Notebook: a two-helix minibinder on a Spo0A homolog

A phenylalanine is the landmark of this site. It sits on a helix of the target, with an isoleucine from the same helix and a tyrosine, an alanine and a leucine from a later one close by, and together they make a greasy patch with an aromatic character. The target is a homolog of the stage 0 sporulation protein A from Eubacteriales, a relative of the regulator that commits bacteria to forming spores. The binder is a minibinder of 72 residues that lays two helices, called helix 1 and helix 2 below, against the target.

Target sequence: MNILTWDGLADIDSFHGERVMIIDDNEINLEVMQTIFNDFGLHTDAFVSGQKALESYQNSEPFSYQFILIDLNLYGMDGYDIAKFIRSADRQDSKEIPIYAVTANLLPSAKMKATECEMNGYVDKPVNYAALLEMIHSVLGV
Starting binder sequence: DEEEEEEEEERRERKEKFAERLERLAERLRERIEELKEGGGDPDNRERDIETLEGAIEFIEFIREIIREADQ

Modelled complex:
């Protein structure tokens, strides 16, 4: 569903505190995305570090995080490794959580690697927030 | 139908409050851009960070325009 074709104002009731995780080592990207997501009703946990994000996931209750967005180009640990770590975790939600990559590089090889790491899809850079929010809304089924 | 009219008015009021939140968000993002232009943030990423904020503002203005047109 295109956010433009909603009854223009489902946007104000788009989300109801669903908990999401975003990971990007650029603090400006995180601030912008978290602020927008929260204003549309998401509960957004933002991490500059893959290690901190994984610690938060491990400490969370199963199914507490409902969506994960990972920048593939992180200092120290790439986003594919984060996805593989989550998918290999021994807990009920490890295979179910939607995980999407944020990338400026949509070469076929990058798409294949994301699929091999069991990611659910991608978000192009620069981020189109209307499309991103519509995708999240669709994925969460709200 | 009186009940239907009340629901439409409440929806209009929610739209107005949402538009006000979006305006305040855009204002915060513009202030952040000015901070970056004055030498804040990471100089290696300053231009890209400004573009990110400008993109977010464009999105907000787009949504505000949709809200405005829906009231016509």
């Amino acid at each position: 569903m295109n956010i433009l074709t909603w009854d223009g104002l489902a946007d104000i009731d788009s989300f109801h505190g669903e908990r999401v995780m975003i990971i990007d080592d650029n603090e400006i990207n995180l601030e912008v995305m978290q602020t927008i997501f929260n204003d549309f009703g998401l509960h957004t946990d933002a991490f500059v570090s893959g290690q901190k994000a994984l610690e938060s996931y491990q400490n969370s209750e199963p199914f507490s995080y409902q969506f994960i967005l990972i920048d593939l180009n992180l200092y120290g640990m790439d986003g594919y490794d984060i996805a593989k770590f989550i998918r290999s975790a021994d807990r009920q939600d490890s295979k179910e959580i939607p995980i999407y990559a944020v990338t400026a590089n949509l070469l076929p090889s990058a798409k294949m690697k994301a699929t091999e790491c069991e990611m659910n899809g991608y978000v192009d850079k620069p981020v189109n927030y209307a499309a991103l929010l519509e995708m999240i809304h669709s994925v969460l089924g709200v | 139908d009186e009940e239907e009219e009340e629901e439409e008015e409440e929806r209009r009021e929610r739209k107005e409050k949402f538009a006000e939140r979006l305006e305040r968000l855009a204002e915060r993002l513009r202030e952040r851009i000015e901070e970056l232009k004055e030498g804040g943030g990471d100089p290696d990423n300053r231009e890209r960070d400004i573009e990110t904020l400008e993109g977010a503002i464009e999105f907000i203005e787009f949504i505000r325009e949709i809200i405005r047109e829906a009231d016509q």

The landmark is the target's Phe40, and its neighbors are Ile36, Tyr129, Ala130 and Leu133. In the starting model, the binder's Phe59 on helix 2 packs against all five. Helix 1 brings Phe18 to the target's Ile12 and Phe40, and Leu25 to Thr35. Around this greasy core lie charges: the binder's Arg11, Arg14, Arg21 and Arg32 pair with the target's Asp7, Asp13, Asp39 and Glu31. The structures are modelled, and whether an edit strengthens, weakens or preserves binding is also a computed verdict, not a measurement. Each mutant is compared with the reference, the best design so far.

1. This mutant has glycine in place of Ile63, on helix 2 of the binder. If we introduce this edit, what we should see, by prediction, is steady binding, so the reference stays as it is. Ile63 has no lasting contact with the target in the reference, and Gly63 only grazes the target's Trp6. The modelled pose shifts, though. The binder's Lys15 gains a salt bridge with the target's Asp7, and Phe18 now packs against the target's Trp6 and Ala10 instead of Ile12. Arg14 loses its salt bridge with the target's Asp13, and Phe59 loses Ile36. The likely reason for the even result is that contacts gained and lost roughly balance.

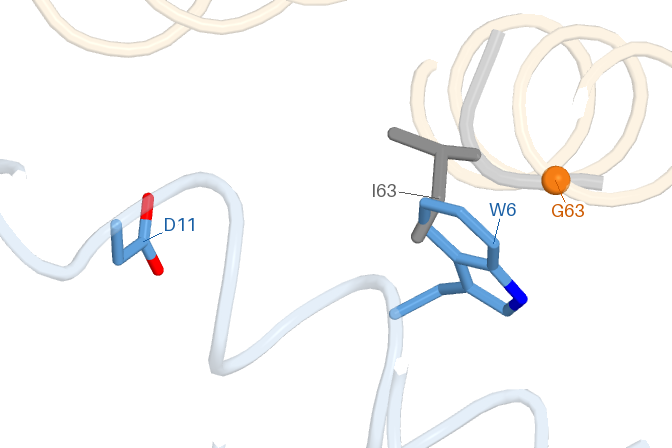
Glycine (orange) in place of the binder's Ile63 (gray), with the target's Trp6 and Asp11 in blue. In every panel, a dashed line is a polar contact in that particular model; the description keeps to bonds found in a majority of the models.

2. The next mutant has glutamate in place of Arg14, on helix 1. Predicted affinity after this edit stands level with that of the reference, which is kept. Arg14 packs against the target's Ile12 and forms a salt bridge with the target's Asp13. Glu14 holds no steady contact with the target, as expected when a negative side chain replaces a positive one beside an aspartate. Since the prediction does not fall, we infer that Arg14's contacts contribute little to it.

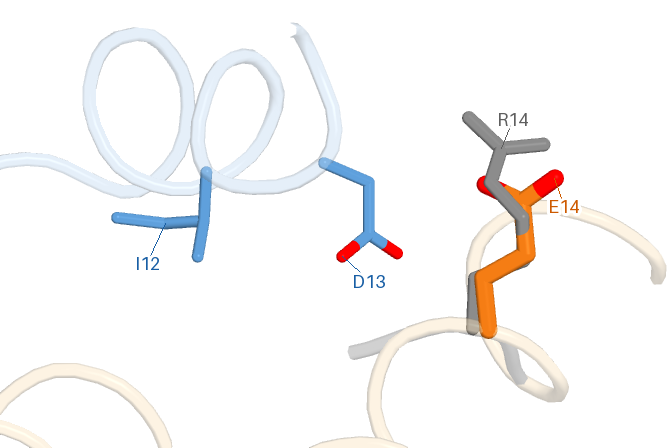
Glutamate in place of the binder's Arg14, with the target's Ile12 and Asp13.

3. Here two edits on helix 2 come together: tyrosine in place of Thr52 and leucine in place of Phe59. In the presence of this pair, binding to the target appears diminished in the prediction, and the reference stands. Thr52 has only a slight contact with the target's Asn29, whereas Phe59 packs against the target's Ile36, Phe40, Tyr129, Ala130 and Leu133. The model does not place either new side chain reliably, so their contacts cannot be read. Leucine is greasy but has no aromatic ring, which may cost something at this patch. Tyr52 could share the blame, and this mutant cannot separate the two.

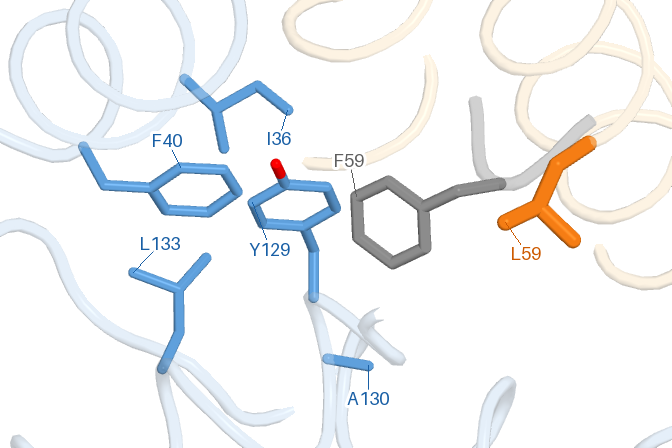
Leucine in place of the binder's Phe59, with the target's Ile36, Phe40, Tyr129, Ala130 and Leu133.

4. This mutant has isoleucine in place of Asn45, near the start of helix 2. For this edit, predicted binding to the target is steady, and the reference does not change. Asn45 has no lasting contact with the target, and neither does Ile45. Elsewhere, the binder's Phe18 loses its packing on the target's Ile12, yet the verdict holds. The simplest inference is that a residue making no contact has little to lose when it is exchanged.

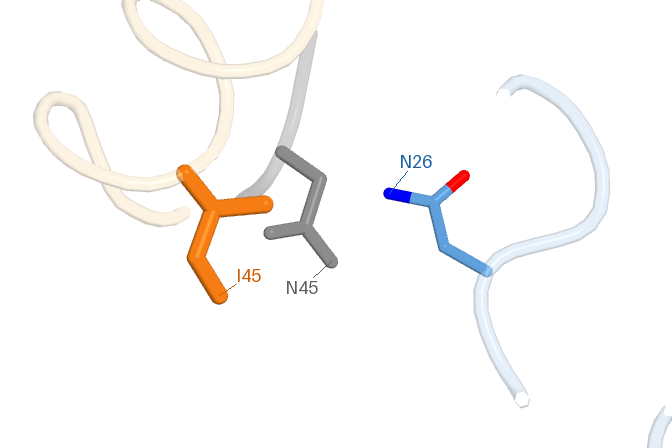
Isoleucine in place of the binder's Asn45, with the target's Asn26.

5. Two leucines go in together, one in place of Phe18 on helix 1 and one in place of Ala56 on helix 2. If we introduce both, what we should see is looser binding, according to the prediction, and the reference is kept. Phe18 packs against the target's Ile12 and Phe40. Ala56 lightly touches the target's Val32, Ile36 and Tyr129. No trustworthy placement emerges for either leucine. One possible reason is size, since leucine is bulkier than alanine where helix 2 meets the target, but the loss cannot be assigned to either edit.

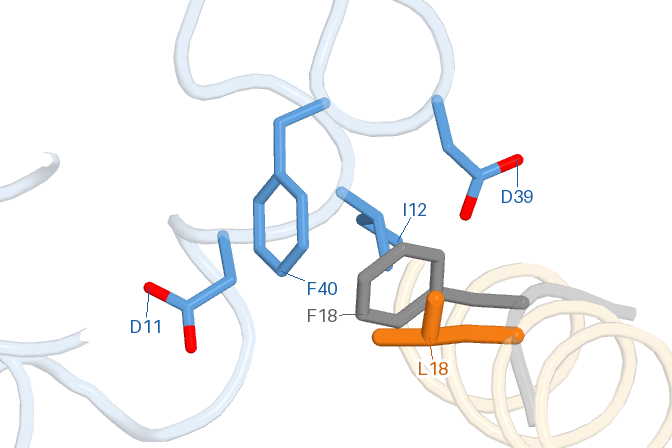
Leucine in place of the binder's Phe18, laid onto the earlier design's pose, with the target's Asp11, Ile12, Asp39 and Phe40.

6. Now position 56 is edited alone, with serine in place of Ala56. Predicted affinity after this edit stands below that of the reference, which stays. The change is small, a single added hydroxyl, and Ala56 has only light contacts with the target's Val32, Ile36 and Tyr129. The model gives no dependable position for Ser56. A plausible reason is polarity: serine brings a polar group to a spot lined mostly by greasy side chains.

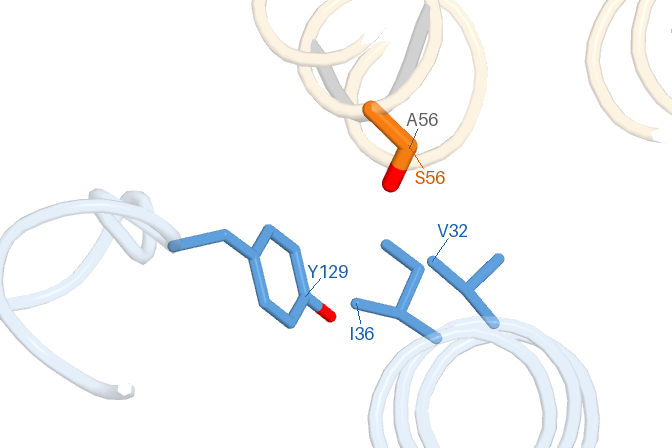
Serine in place of the binder's Ala56, laid onto the earlier design's pose, with the target's Val32, Ile36 and Tyr129.

7. This mutant pairs histidine in place of Asn45 with valine in place of Phe59, both on helix 2. In the presence of the pair, binding to the target is expected to be diminished, and the reference is unchanged. Asn45 has no lasting contact to give up, while Phe59 has its five greasy partners on the target. Neither new residue is modelled with confidence. Valine is much smaller than phenylalanine and has no ring, so it probably covers the patch poorly, although a cost from His45 is not excluded.

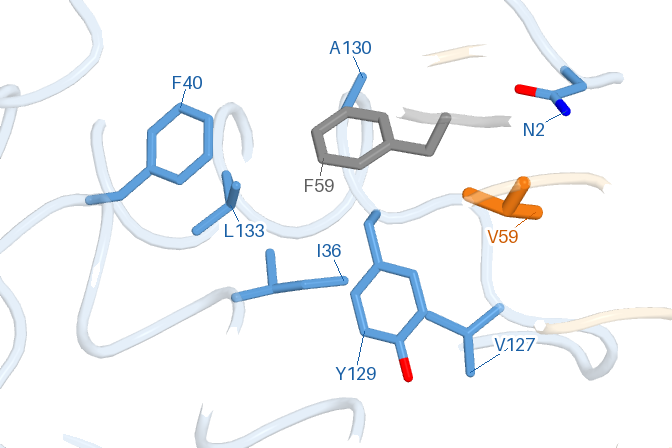
Valine in place of the binder's Phe59, with the target's Asn2, Ile36, Phe40, Val127, Tyr129, Ala130 and Leu133.

8. Leucine now takes the place of Phe62, on helix 2. For this edit, binding to the target is predicted to be steady, and the reference remains. Phe62 has no lasting contact with the target, whereas Leu62 packs against the target's Leu4. The binder's Ile66 also gains packing on the target's Thr5 and Leu9. Against that, Arg14 loses its salt bridge with the target's Asp13, and Phe18 loses Ile12. Greasy contact won at one end may be offset by contact lost at the other.

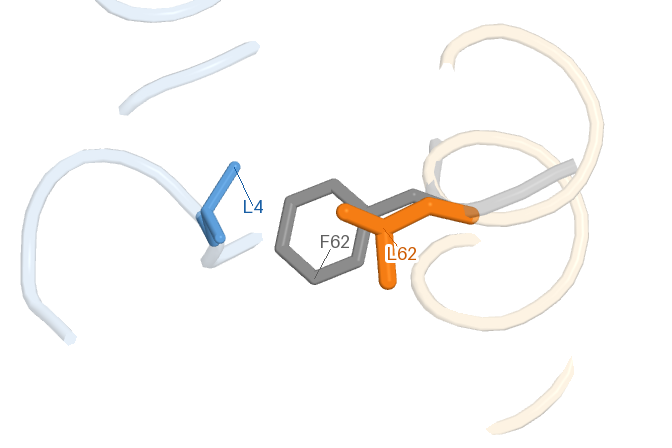
Leucine in place of the binder's Phe62, with the target's Leu4.

9. Two edits come together here: glutamine in place of Arg14 on helix 1 and methionine in place of Leu53 on helix 2. If we introduce them, what we should see is steady binding, again by prediction, and the reference is kept. Gln14 loses both the packing on the target's Ile12 and the salt bridge with Asp13, while Phe18 also lets go of Ile12. Met53 still packs against the target's Ile28, as Leu53 does. Methionine is greasy and similar in size to leucine, which probably explains why that contact survives.

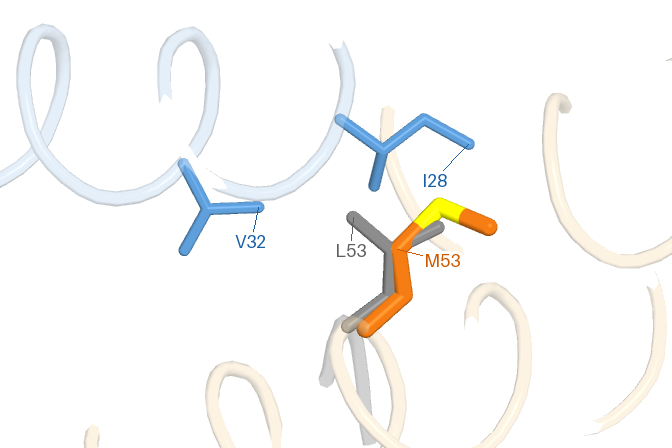
Methionine in place of the binder's Leu53, with the target's Ile28 and Val32.

10. This mutant has tyrosine in place of Asn45 and isoleucine in place of Phe59. Affinity after the two edits is predicted to stand below that of the reference, which holds its place. Position 45 has no steady contact with the target beforehand, and position 59 has the full aromatic and greasy patch. Where the new side chains settle is uncertain in the model. Isoleucine is greasy but lacks the ring, a likely handicap beside the target's Phe40 and Tyr129. The part played by Tyr45 remains open.

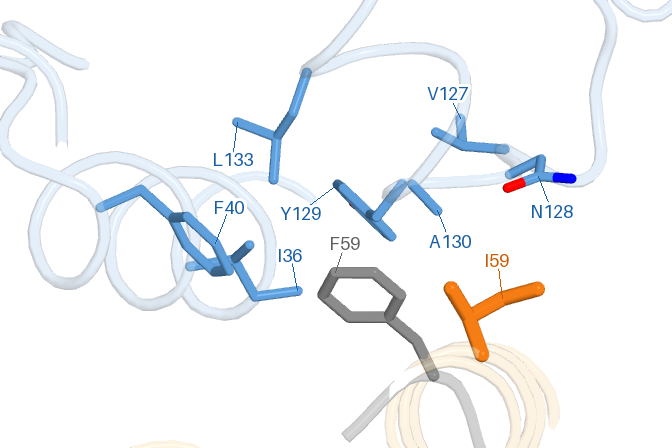
Isoleucine in place of the binder's Phe59, with the target's Ile36, Phe40, Val127, Asn128, Tyr129, Ala130 and Leu133.

11. Methionine in place of Arg14 is combined with leucine in place of Phe59. In the presence of both, predicted binding to the target appears diminished, and the reference stays. Arg14 gives up a salt bridge with the target's Asp13 and packing on Ile12, and Phe59 gives up its packing on the patch. The modelled positions of Met14 and Leu59 are too uncertain to show what replaces these contacts. The missing ring at position 59 is a reasonable suspect, but the pair is not separated here.

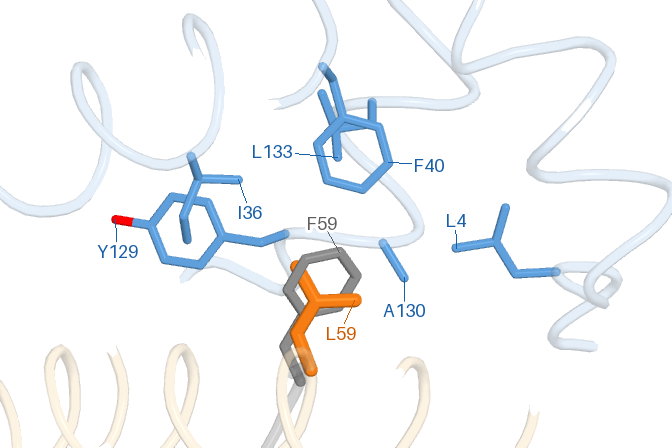
Leucine in place of the binder's Phe59, with the target's Leu4, Ile36, Phe40, Tyr129, Ala130 and Leu133.

12. Position 18 on helix 1 is now edited alone, with valine in place of Phe18. For this edit, binding to the target is steady in the prediction, and the reference is retained. Val18 still packs against the target's Ile12 but no longer reaches Phe40, while the binder's Arg21 gains packing on the target's Asp39. A smaller greasy side chain seems to keep enough of the contact. Losing the ring at position 18 is therefore not costly in itself, which leaves the earlier double-leucine result without a clear culprit.

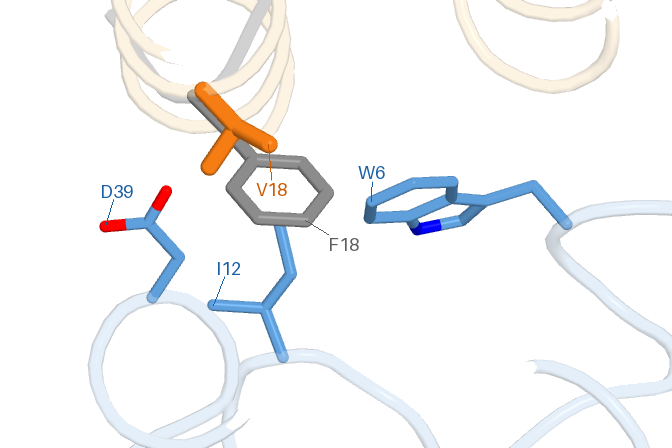
Valine in place of the binder's Phe18, with the old binder laid onto the new pose and the target's Trp6, Ile12 and Asp39.

13. This mutant has leucine in place of Ile66, toward the end of helix 2. If we introduce this edit, what we should see is tighter binding, as the prediction has it, and the mutant becomes the new reference. Ile66 has only a light contact with the target's Leu4, and Leu66 has the same. The two side chains are equally greasy and differ only in how they branch. The contacts do not explain the gain.

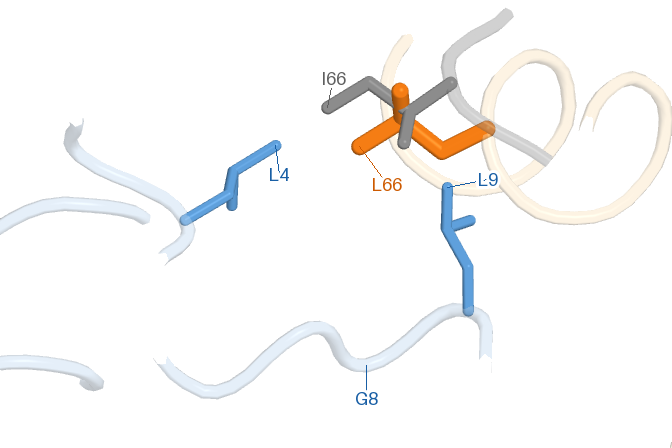
Leucine in place of the binder's Ile66, with the target's Leu4, Gly8 and Leu9.

14. With Leu66 in place, lysine goes in place of Phe59. Predicted affinity after this edit stands far below that of the reference, which is kept. This is position 59 edited alone, so the large drop belongs to this change. Phe59 packs against the target's Ile36, Phe40, Tyr129, Ala130 and Leu133, and the model finds no settled position for Lys59. The likely reason is charge, since a positive side chain is poorly suited to a greasy patch.

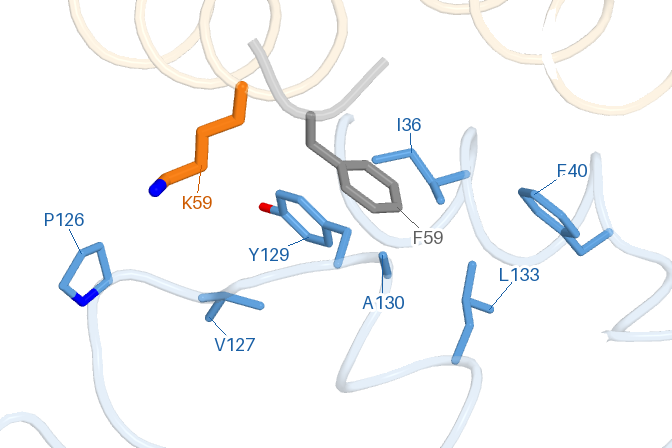
Lysine in place of the binder's Phe59, with the target's Ile36, Phe40, Pro126, Val127, Tyr129, Ala130 and Leu133.

15. Isoleucine now takes the place of Leu25, on helix 1. In the presence of this edit, binding to the target appears enhanced in the prediction, and the mutant becomes the reference, carrying Ile25 and Leu66. Leu25 packs against the target's Thr35 and Ile36. Ile25 keeps Thr35 and exchanges Ile36 for Asp39. Nearby, the binder's Arg28 gains a hydrogen bond to the target's Thr35, and Ala56 now packs against Val32. These added contacts may account for the gain.

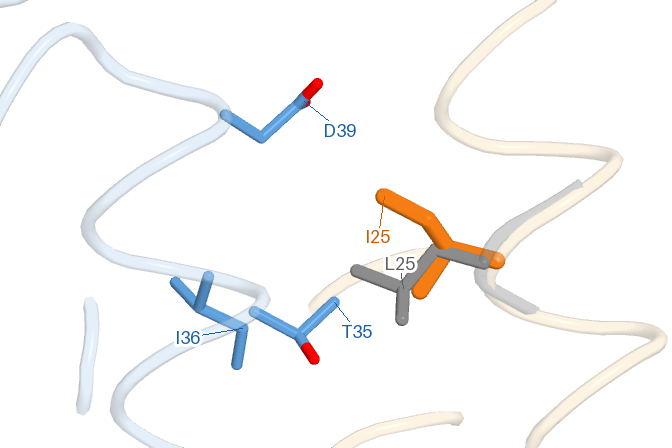
Isoleucine in place of the binder's Leu25, with the target's Thr35, Ile36 and Asp39.

16. Position 59 is edited alone again, this time with tryptophan in place of Phe59. For this edit, predicted binding to the target is far lower, and the reference stays. Trp59 is aromatic and still packs against the target's Tyr129 and Ala130, but it loses Ile36, Phe40 and Leu133. Other contacts with the target go too: Arg28 with Thr35, Asp49 with Asn26, and Thr52 with Val32. Tryptophan is probably too large for the space that phenylalanine fills.

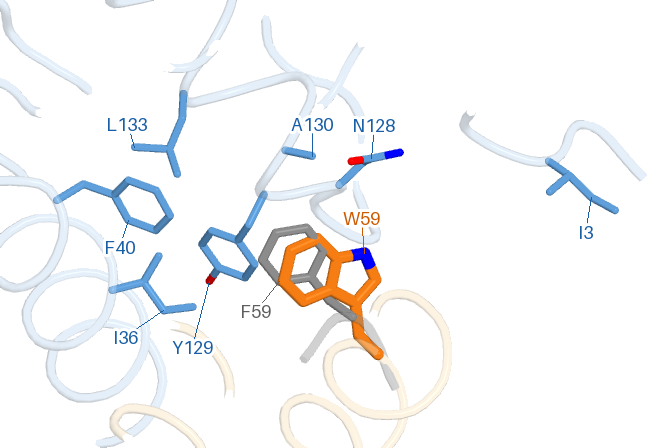
Tryptophan in place of the binder's Phe59, with the target's Ile3, Ile36, Phe40, Asn128, Tyr129, Ala130 and Leu133.

17. This mutant joins valine in place of Ile25 on helix 1 with asparagine in place of Leu53 on helix 2. If we introduce the two, the prediction is for much looser binding, and the reference holds. Ile25 packs against the target's Thr35 and Asp39, and Leu53 against Ile28. The model is unsure of both replacements. Asparagine is polar and a poor match for the target's Ile28, which may be part of the reason, but the mutant does not show how the loss divides.

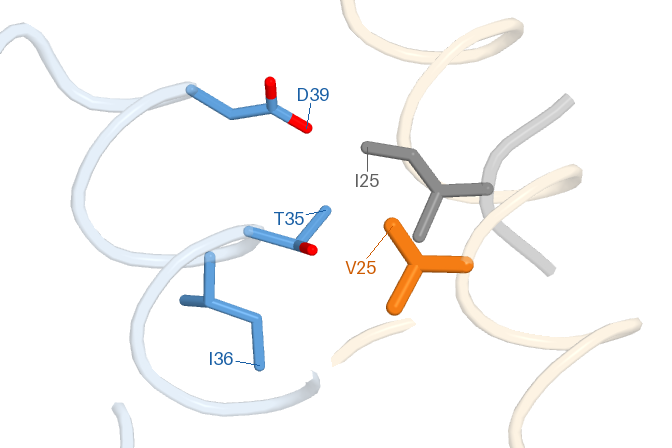
Valine in place of the binder's Ile25, with the target's Thr35, Ile36 and Asp39.

18. Two edits on helix 1 come together: leucine in place of Ile25, which restores the starting residue, and phenylalanine in place of Leu29. Affinity after the pair is predicted to stand above that of the reference, so both are carried forward. Leu25 packs against the target's Thr35. Leu29 has no steady contact with the target, whereas Phe29 packs against Val32 and Thr35. The binder's Arg28 exchanges its hydrogen bond to Thr35 for a salt bridge with the target's Glu31, and Ala56 loses Val32. The larger greasy surface of Phe29 is a likely contributor, though the two edits are not tested apart.

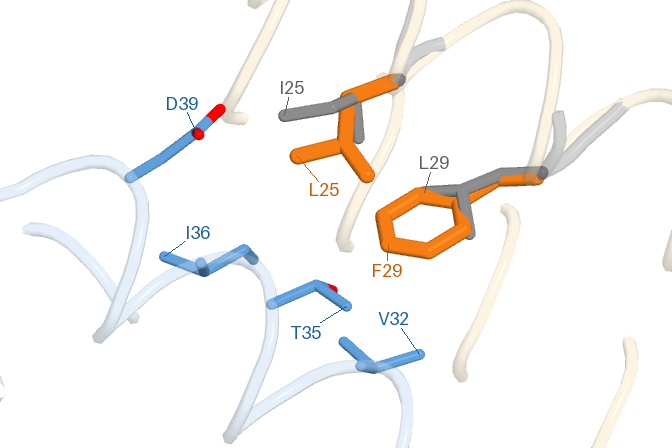
Leucine in place of the binder's Ile25 and phenylalanine in place of Leu29, with the target's Val32, Thr35, Ile36 and Asp39.

This last mutant is the overall best. It differs from the starting design at two positions, Phe29 and Leu66, and its predicted binding is far better than the start's.

Final binder sequence: DEEEEEEEEERRERKEKFAERLERLAERFRERIEELKEGGGDPDNRERDIETLEGAIEFIEFIRELIREADQ

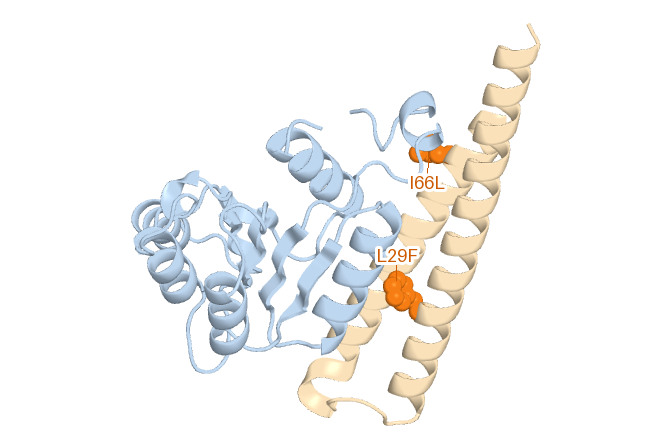
The whole final complex, with the target in pale blue, the binder in pale orange, and the side chains that differ from the start as orange spheres.

What this target wants from a binder, as far as the predictions go, is first a phenylalanine at position 59, set against the target's Ile36, Phe40, Tyr129, Ala130 and Leu133. Lysine and tryptophan, each tested alone there, are far worse. Leucine, valine and isoleucine appear only beside a second edit, and every such pair does worse. The predictions therefore favor an aromatic side chain of just this size and disfavor charge or extra bulk.

Next to it, position 56 favors a small, nonpolar alanine. Serine alone lowers the prediction, and leucine appears only in a losing pair. Position 53 favors a greasy side chain facing the target's Ile28 and Val32. Methionine is tolerated there alongside another edit, while asparagine is part of a pair that does far worse.

On helix 1, greasy residues at positions 25 and 29 suit the target's Val32 and Thr35. Isoleucine at 25 helps when tested alone, yet the best design has leucine there together with Phe29, so the choice at 25 may depend on its neighbor. Position 18 is more forgiving, since valine holds the prediction level.

Around this core, the target's acidic residues suit basic partners. In the final model, Arg28 and Arg32 form salt bridges with the target's Glu31, and Arg21 does so with Asp39. None of these arginines is edited here, so their worth is inferred from contacts alone. Arg14 is a caution against reading too much into such contacts, because glutamate in its place leaves the prediction level.

Leucine at position 66 is favored for reasons the contacts do not show. Positions 45, 62 and 63 each accept a single edit without a predicted change, although Ile63 does pack against the target's Leu9 and Phe40 in the final model and has not been retested there. The predictions favor keeping Phe59 and Ala56 fixed and looking for new greasy contact along helix 1.